The target is a nucleoplasmin-like domain-containing protein from the water flea Daphnia; the sequence here may represent just one domain.

Target sequence: MQACPSDRSFWGMAIQPGIKHSFTVERPLHVSKATIDIRSIMKKNAAVTSLLVDSEDYKEIVLCNLYMTQGLTCPSNYKSLKPEADLNLYFKAGQKITFFSAKHVSSESGLKEAVIHLSGYQL

The site combines β-strands, carrying Val48, Ile61, Val62, Leu63 and His104, with loops that present Ala46, Tyr67, Tyr78 and Lys82. The binder is a 90-residue minibinder.

Starting binder sequence: GVKLSEKELEKVRKELLKLYKKADKAYKKASDDEKLVIVAQFYDDVAKVINKYRGLDTKILPAKILNVILGFEKKGLFKELMKEVKKLFQ

Predicted starting complex, target first:
Amino acid sequence: MQACPSDRSFWGMAIQPGIKHSFTVERPLHVSKATIDIRSIMKKNAAVTSLLVDSEDYKEIVLCNLYMTQGLTCPSNYKSLKPEADLNLYFKAGQKITFFSAKHVSSESGLKEAVIHLSGYQL
Amino acid sequence: GVKLSEKELEKVRKELLKLYKKADKAYKKASDDEKLVIVAQFYDDVAKVINKYRGLDTKILPAKILNVILGFEKKGLFKELMKEVKKLFQ
Repeated sequence: MQACPSDRSFWGMAIQPGIKHSFTVERPLHVSKATIDIRSIMKKNAAVTSLLVDSEDYKEIVLCNLYMTQGLTCPSNYKSLKPEADLNLYFKAGQKITFFSAKHVSSESGLKEAVIHLSGYQL
Repeated sequence: GVKLSEKELEKVRKELLKLYKKADKAYKKASDDEKLVIVAQFYDDVAKVINKYRGLDTKILPAKILNVILGFEKKGLFKELMKEVKKLFQ
């Protein structure tokens, strides 16, 4: 028997800079989107952060980069904003997963405060 | 993994070289903040090319590629990038 549509629940997690967020997946999980929290970077002219994942089978896999600039003029060939990315990731029950971020710039305060919101659903 | 012929690797190299030259030109004229975005966009473009040849519609790559690209201003960056790219296609 396949699960009914009403058996899905929304899932979300905030990834804090400098912290590894480890958990074991309890129900099949779809991670659908990563979004940068713009308030976590409002004090900086630019912020770039990478979302990474570790599992038992793989380590340090880059899932996406997110970036924003404030008040910058970029050449027409370069975007100034990528505040979100579609992930479309599936994880099985029992899988141990660690999400974390890495910064591209070693500024005193900017990227240390970049929070990434993950969203999706569980079955 | 996917193995590529020498002809296919040369196509990858040419595509990546075009991306690198465009990014490098912009990087040299950019403020420090603009450089961050240029490097991140370069990574995204590189990942798209690499994954096209891997049969993947994602920008997911091992961190080794990101680590090379984060050293964008270093001498010989494109050569180092191609070394890591070739490893993915062995």

Initially, the binder's first two helices meet the target's Tyr78, with the second also lying across Tyr67. A short binder strand and the start of the third helix form backbone hydrogen bonds with the target's Val62 and Glu60. All structures here are modeled, and every effect on binding is a prediction drawn from them, not a measurement.

Each trial makes substitutions in the parent, the best binder up to that point.

## Trial 1: positions 36 and 66

For Leu36Trp with Leu66His, the model expects binding to fall sharply. In the parent, Leu36 on the second helix grazes the target's Val48, His104 and Val105, while Leu66 on the third rests against its Val62. The variant cannot be placed reliably. Added bulk at 36 or polarity at 66 could be responsible.

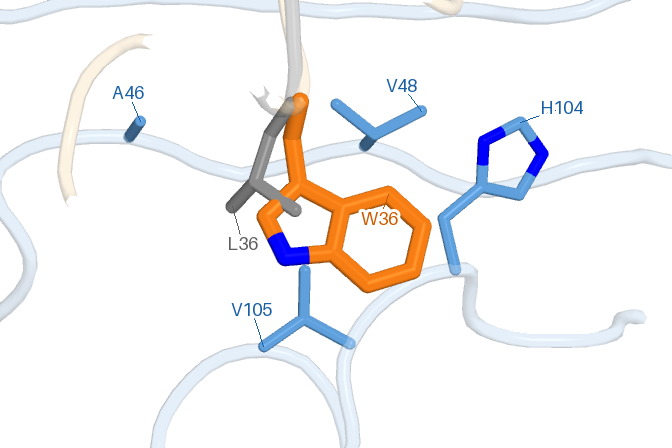
Leu36Trp overlaid on the parent's pose near Val48 and His104, with the old side chain gray, the new one orange and target residues blue. The close-ups each come from a single predicted structure, whose polar contacts are dashed; the description keeps to bonds found in a majority of the models.

## Trial 2: position 36

Looking at Leu36Ile, the predicted binding verdict is unfavorable. Isoleucine keeps leucine's size and hydrophobicity but branches closer to the backbone. The light contact with the target's Val48, His104 and Val105 gives way to an uncertain pose, leaving no dependable contacts to explain the loss.

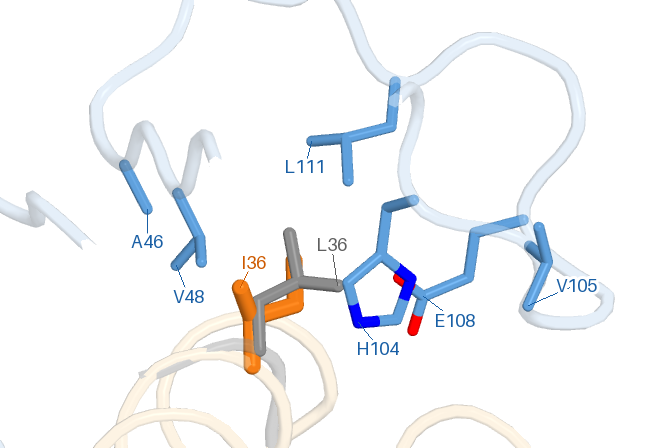
Leu36Ile near the target's Ala46, Val48, His104 and Val105.

## Trial 3: positions 36 and 41

The computed outcome of Leu36Ala with Gln41Glu is a large loss of binding. The parent's Gln41, on the second helix, lies against the target's Tyr67, Tyr78 and Lys79 and hydrogen-bonds to the Lys79 backbone. Glutamate trades its amide for a charge, while alanine removes most of side chain 36. Either might matter, and no reliable pose emerges.

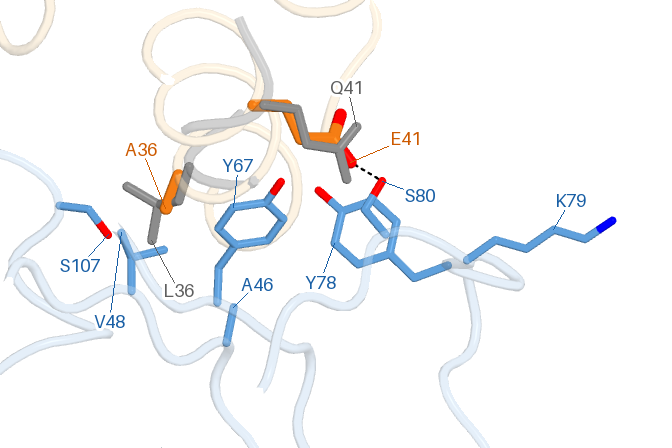
Gln41Glu and Leu36Ala with the target's Val48, Tyr67, Tyr78 and Lys79.

## Trial 4: positions 40 and 44

For Ala40Tyr with Asp44Trp, the model expects a steep drop in binding. On the second helix, Ala40 sits against the target's Tyr67, and Asp44 hydrogen-bonds to that tyrosine and forms a salt bridge with the target's Lys82. The variant's placement is uncertain, but two large rings plausibly crowd this face, and tryptophan cannot make the salt bridge.

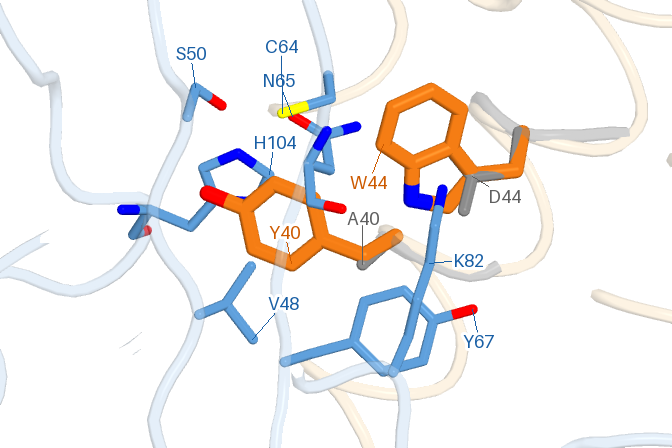
Ala40Tyr and Asp44Trp overlaid on the parent's pose near the target's Asn65, Tyr67 and Lys82.

## Trial 5: positions 36, 57 and 60

Looking at Leu36Ile, Asp57Asn and Ile60Ala together, the predicted verdict is strongly favorable. Ile36 now nestles against the target's Ala46, Val48 and His104. Loop residue 57, previously without a steady contact, makes a backbone hydrogen bond to the target's Asn88, and the smaller Ala60 on the strand still meets its Leu63.

Elsewhere, the binder's Asp33 gains a hydrogen bond to the target's Ser106 and its Pro62 reaches the target's Ile61, while its Asp44 loses the bond to the target's Tyr67. Since Leu36Ile alone is unfavorable, the gain appears to need one or both companions. All three are carried forward.

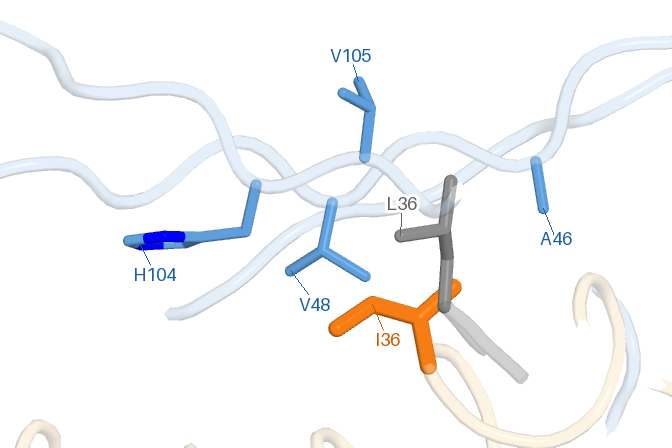
Leu36Ile beside the target's Ala46, Val48, His104 and Val105.

## Trial 6: position 53

The predicted outcome of Tyr53Lys is a loss of binding. Neither residue at this second-helix position holds a contact with the target, so the interface offers no explanation. The tyrosine may support the binder's own fold.

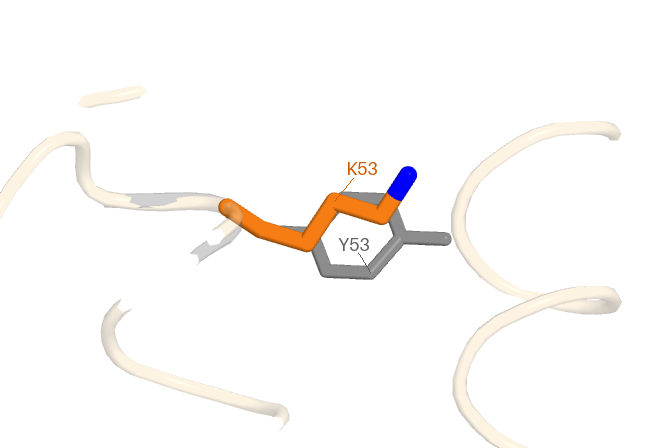
Tyr53Lys, with no target residue close enough to be drawn.

## Trial 7: positions 57 and 63

For Asn57Pro with Ala63Phe, the model expects binding to fall substantially. Phe63, opening the third helix, keeps alanine's contact and backbone bond with the target's Glu60 and adds contacts with its Leu52 and Val62. Pro57, however, loses the bond to the target's Asn88, perhaps because proline restricts the loop and has no backbone NH. The Asp33 bond and Pro62 contact gained in trial 5 also disappear. Neither substitution can be blamed alone.

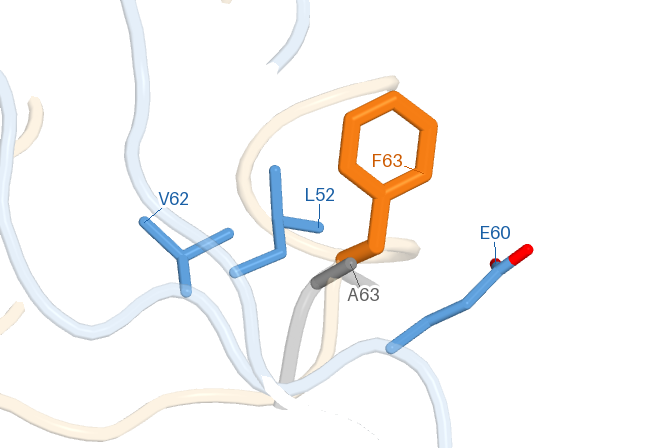
Ala63Phe beside the target's Leu52, Glu60 and Val62.

## Trial 8: positions 45 and 59

Looking at Asp45Glu with Lys59Asn, the computed verdict is favorable. The parent's loop residue Lys59 lies near the target's Lys82, bringing like charges together, whereas neutral Asn59 just brushes the target's Val62 and Leu63. Position 45, on the second helix, has no steady contact before or after. Relief of repulsion is a plausible reason, though not tested separately. Both substitutions join the parent.

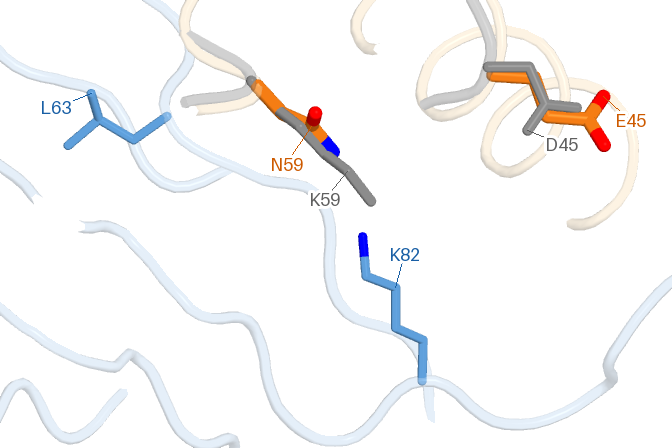
Lys59Asn and Asp45Glu with the target's Leu63 and Lys82.

## Trial 9: position 70

The predicted outcome of Leu70Trp is no real change in binding. Leu70 on the third helix already rests on the target's His104. Tryptophan keeps that contact, adds a hydrogen bond to it and reaches the target's Val48. There seems to be room for a ring, but the extra contacts bring no clear benefit, and leucine stays.

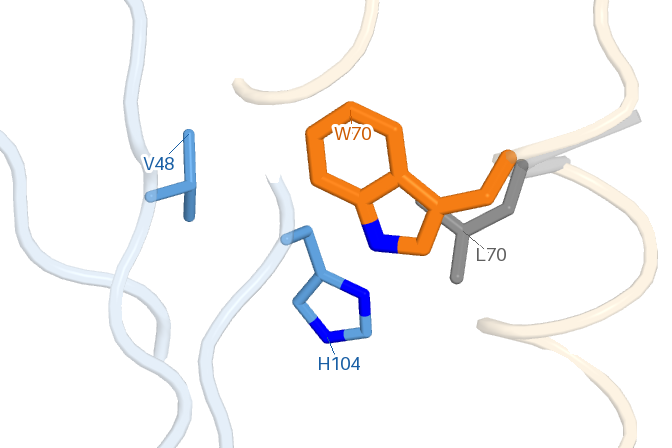
Leu70Trp beside the target's Val48 and His104.

## Trial 10: position 33

For Asp33Leu, the model expects a large fall in binding. Asp33, early in the second helix, touches the target's Ala46 and hydrogen-bonds to its Ser106. Leucine does neither and only skims the target's Leu72 and Leu111, while the binder's Ala40 loses contact with the target's Val48. This end of the helix appears better suited to a short polar residue.

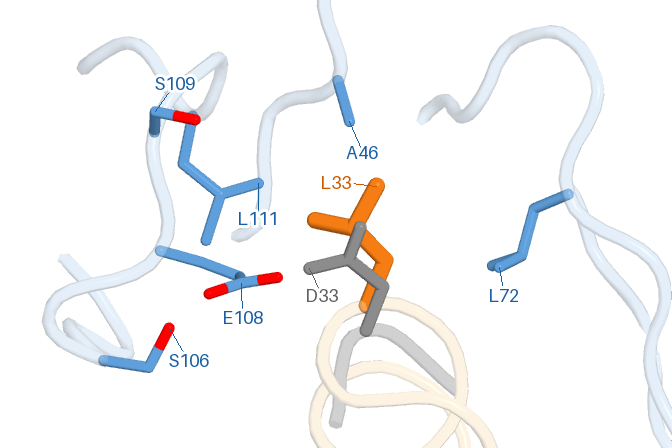
Asp33Leu near the target's Ala46, Leu72, Ser106 and Leu111.

## Trial 11: position 36

Looking at Ile36Val, the predicted verdict is strongly unfavorable. Ile36 spans the target's Ala46, Val48 and His104, but valine, one carbon smaller, retains only Val48. In this parent, isoleucine's extra reach probably fills space that valine leaves empty.

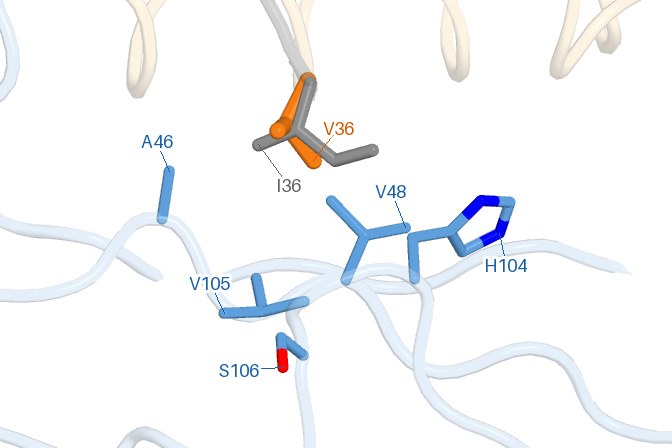
Ile36Val beside the target's Ala46, Val48 and His104.

## Trial 12: position 58

The computed outcome of Thr58Asn is a gain in binding. Both residues lie against the target's Leu89, so the contacts do not explain the difference. Asparagine adopts turn conformations more readily than threonine and may suit this binder loop better. Asn58 is carried forward.

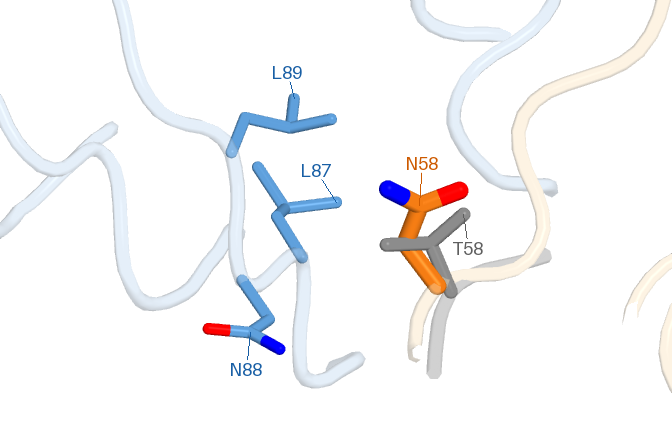
Thr58Asn beside the target's Leu87, Asn88 and Leu89.

## Trial 13: positions 60, 62 and 66

For Ala60Pro, Pro62Ile and Leu66His together, the model expects binding to drop sharply. In the parent, Ala60 lightly contacts the target's Ile61 to Leu63, Pro62 meets its Ile61, and Leu66 covers its Val62. The variant has no trustworthy pose. Relocating a proline could distort the binder's strand, and histidine is a polar partner for valine. Leu66His also appears in trial 1, but neither trial isolates it.

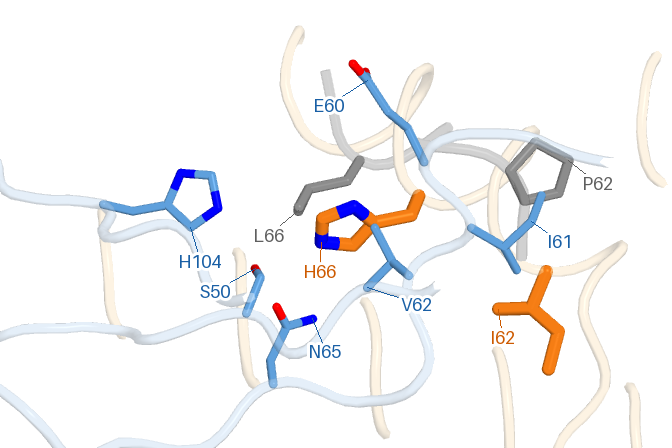
Leu66His and Pro62Ile near the target's Glu60, Ile61 and Val62.

## Trial 14: positions 40, 57 and 62

Looking at Ala40Val, Asn57Thr and Pro62Leu, the predicted verdict is heavily unfavorable. The parent's Ala40 fits against the target's Val48 and Tyr67, its Asn57 bonds to the target's Asn88, and its Pro62 touches the target's Ile61. The model cannot settle the variant's position. Crowding at 40 would agree with trial 4, but an altered loop or strand could equally be the cause.

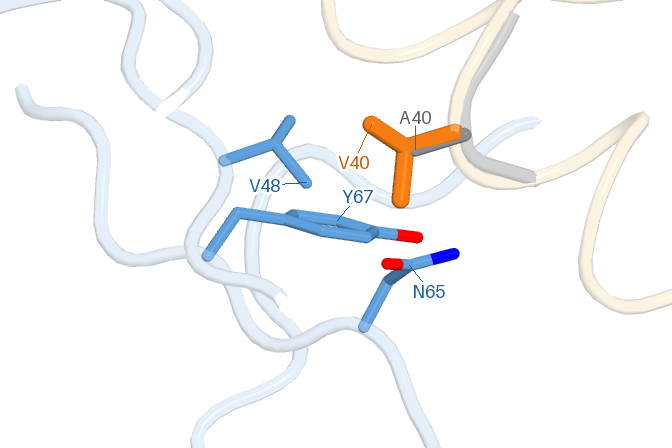
Ala40Val overlaid on the parent's pose near the target's Val48, Asn65 and Tyr67.

## Trial 15: position 58

The modeled outcome of Asn58Arg is a large loss of binding. Arginine keeps only a glancing contact with the target's Leu89. Farther away, the binder's Asp33 leaves the target's Ala46 and Ser106, and its Gln41 trades a bond to the target's Asn77 backbone for contacts with Tyr67 and Lys79. A long, charged residue in this loop may disturb how the whole binder sits.

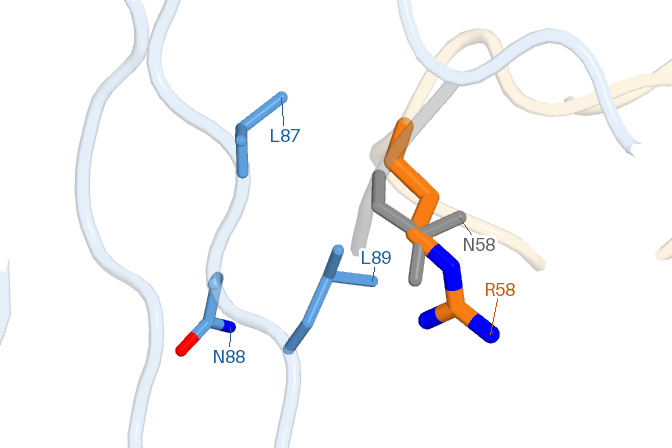
Asn58Arg near the target's Leu87, Asn88 and Leu89.

## Trial 16: positions 22, 37 and 60

For Lys22Trp, Val37Phe and Ala60Asp, the model expects much weaker binding. Val37 on the second helix meets the target's Tyr67, whereas Phe37 also reaches its Ala46, Val48, Met68, Thr69, Pro75 and Tyr78. Asp60 settles against the target's Ile61, and Trp22 on the first helix loses lysine's faint contact with the target's Tyr78.

The pose shifts, pulling the binder's Ala26 off the target's Tyr78 and its Asp33 off the target's Ala46 and Ser106. The phenyl ring may displace the binder, though the other substitutions could contribute.

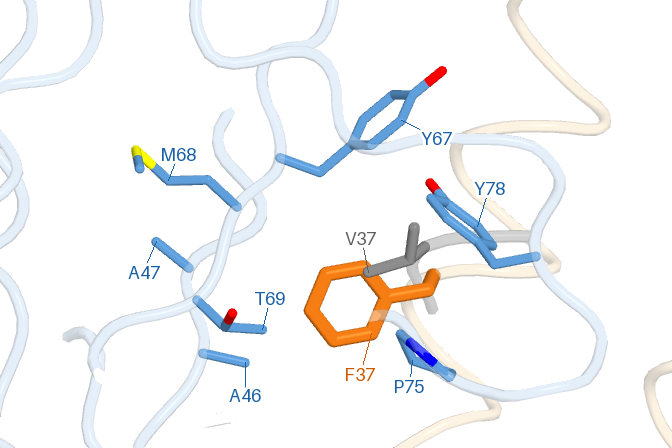
Val37Phe among the target's Ala46, Tyr67, Met68, Thr69, Pro75 and Tyr78.

## Trial 17: positions 38 and 61

Looking at Ile38Val with Leu61Tyr, the computed verdict is strongly unfavorable. Val38 on the second helix still meets the target's Tyr78, and Tyr61 preserves the strand's backbone bond to the target's Val62. The binder's Asp33 again loses its contacts, while its Glu34 gains a bond to the target's Thr73 backbone. The contacts at the substituted positions do not account for the result.

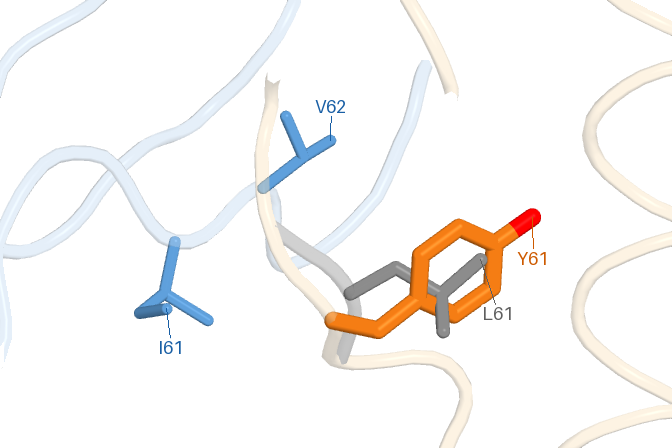
Leu61Tyr beside the target's Ile61 and Val62.

## Trial 18: position 61

The predicted outcome of Leu61Phe is a loss of binding. The backbone bond to the target's Val62 survives and the binder's Asp44 gains a bond to the target's Asn65, but the binder's Pro62 slips off the target's Ile61. Taken with trial 17, this suggests that a ring at 61 seats the strand less well than leucine.

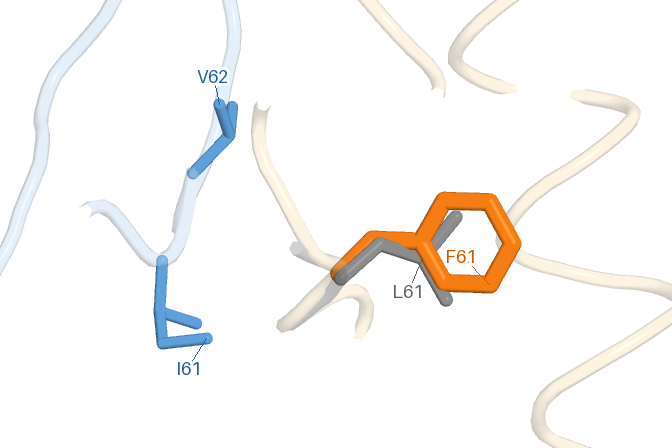
Leu61Phe beside the target's Ile61 and Val62.

## Trial 19: positions 26 and 34

For Ala26Glu with Glu34Asp, the model expects binding to hold about level. Glu26 on the first helix keeps the target's Tyr78 and adds its Pro75, while residue 34 on the second moves from the target's Cys74 to Leu72. The binder's Ile36 gains a backbone bond to the target's Ser106, perhaps offsetting the loss of Asp33's contacts and of Ile38's contact with the target's Tyr78. The parent is unchanged.

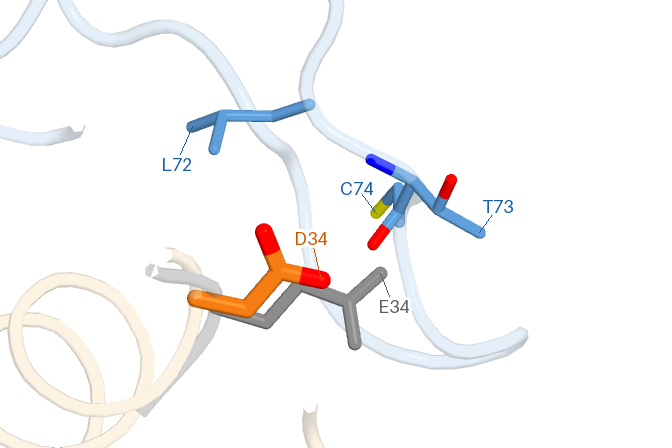
Glu34Asp near the target's Leu72, Thr73 and Cys74.

## The resulting design

The best design comes from trial 12 and carries Leu36Ile, Asp45Glu, Asp57Asn, Thr58Asn, Lys59Asn and Ile60Ala. Its interface is modeled with confidence, and its predicted binding is far better than that of the starting design.

Final binder sequence: GVKLSEKELEKVRKELLKLYKKADKAYKKASDDEKIVIVAQFYDEVAKVINKYRGLNNNALPAKILNVILGFEKKGLFKELMKEVKKLFQ

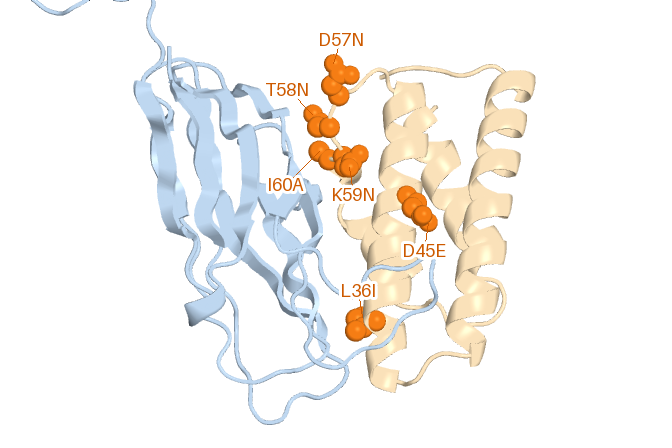
The final complex, with the target pale blue, the binder pale orange and side chains that differ from the start as orange spheres.

## What the target wants

The predictions favor a closely fitted second helix. Binder position 36 suits isoleucine against the target's Ala46, Val48 and His104, though that benefit appears only once the substitutions at 57 and 60 accompany it. Position 33 prefers aspartate to leucine near the target's Ser106, although its contacts can be traded for others. The best design also keeps compact Val37 and Ala40 against the target's Tyr67, Ala26, Ile38 and Gln41 around its Tyr78, and Asp44 paired with its Lys82. Evidence for these comes only from combined substitutions.

Along the target's Glu60 to Leu63, the favored arrangement is backbone pairing through the binder's Leu61 and Ala63, supported by its Pro62 and a hydrophobic Leu66. The preceding binder loop does best with neutral asparagines at 57 to 59, followed by a small Ala60. Position 70 accepts leucine or tryptophan against the target's His104.

The predictions argue against valine at 36, lysine at 53, arginine at 58 and aromatic rings at 61, and more tentatively against positive charge at 59, extra bulk at 37 or 40 and histidine at 66. Added contacts alone do not make a design better here: the models favor side chains that let the helix, loop and strand all sit against the target at once.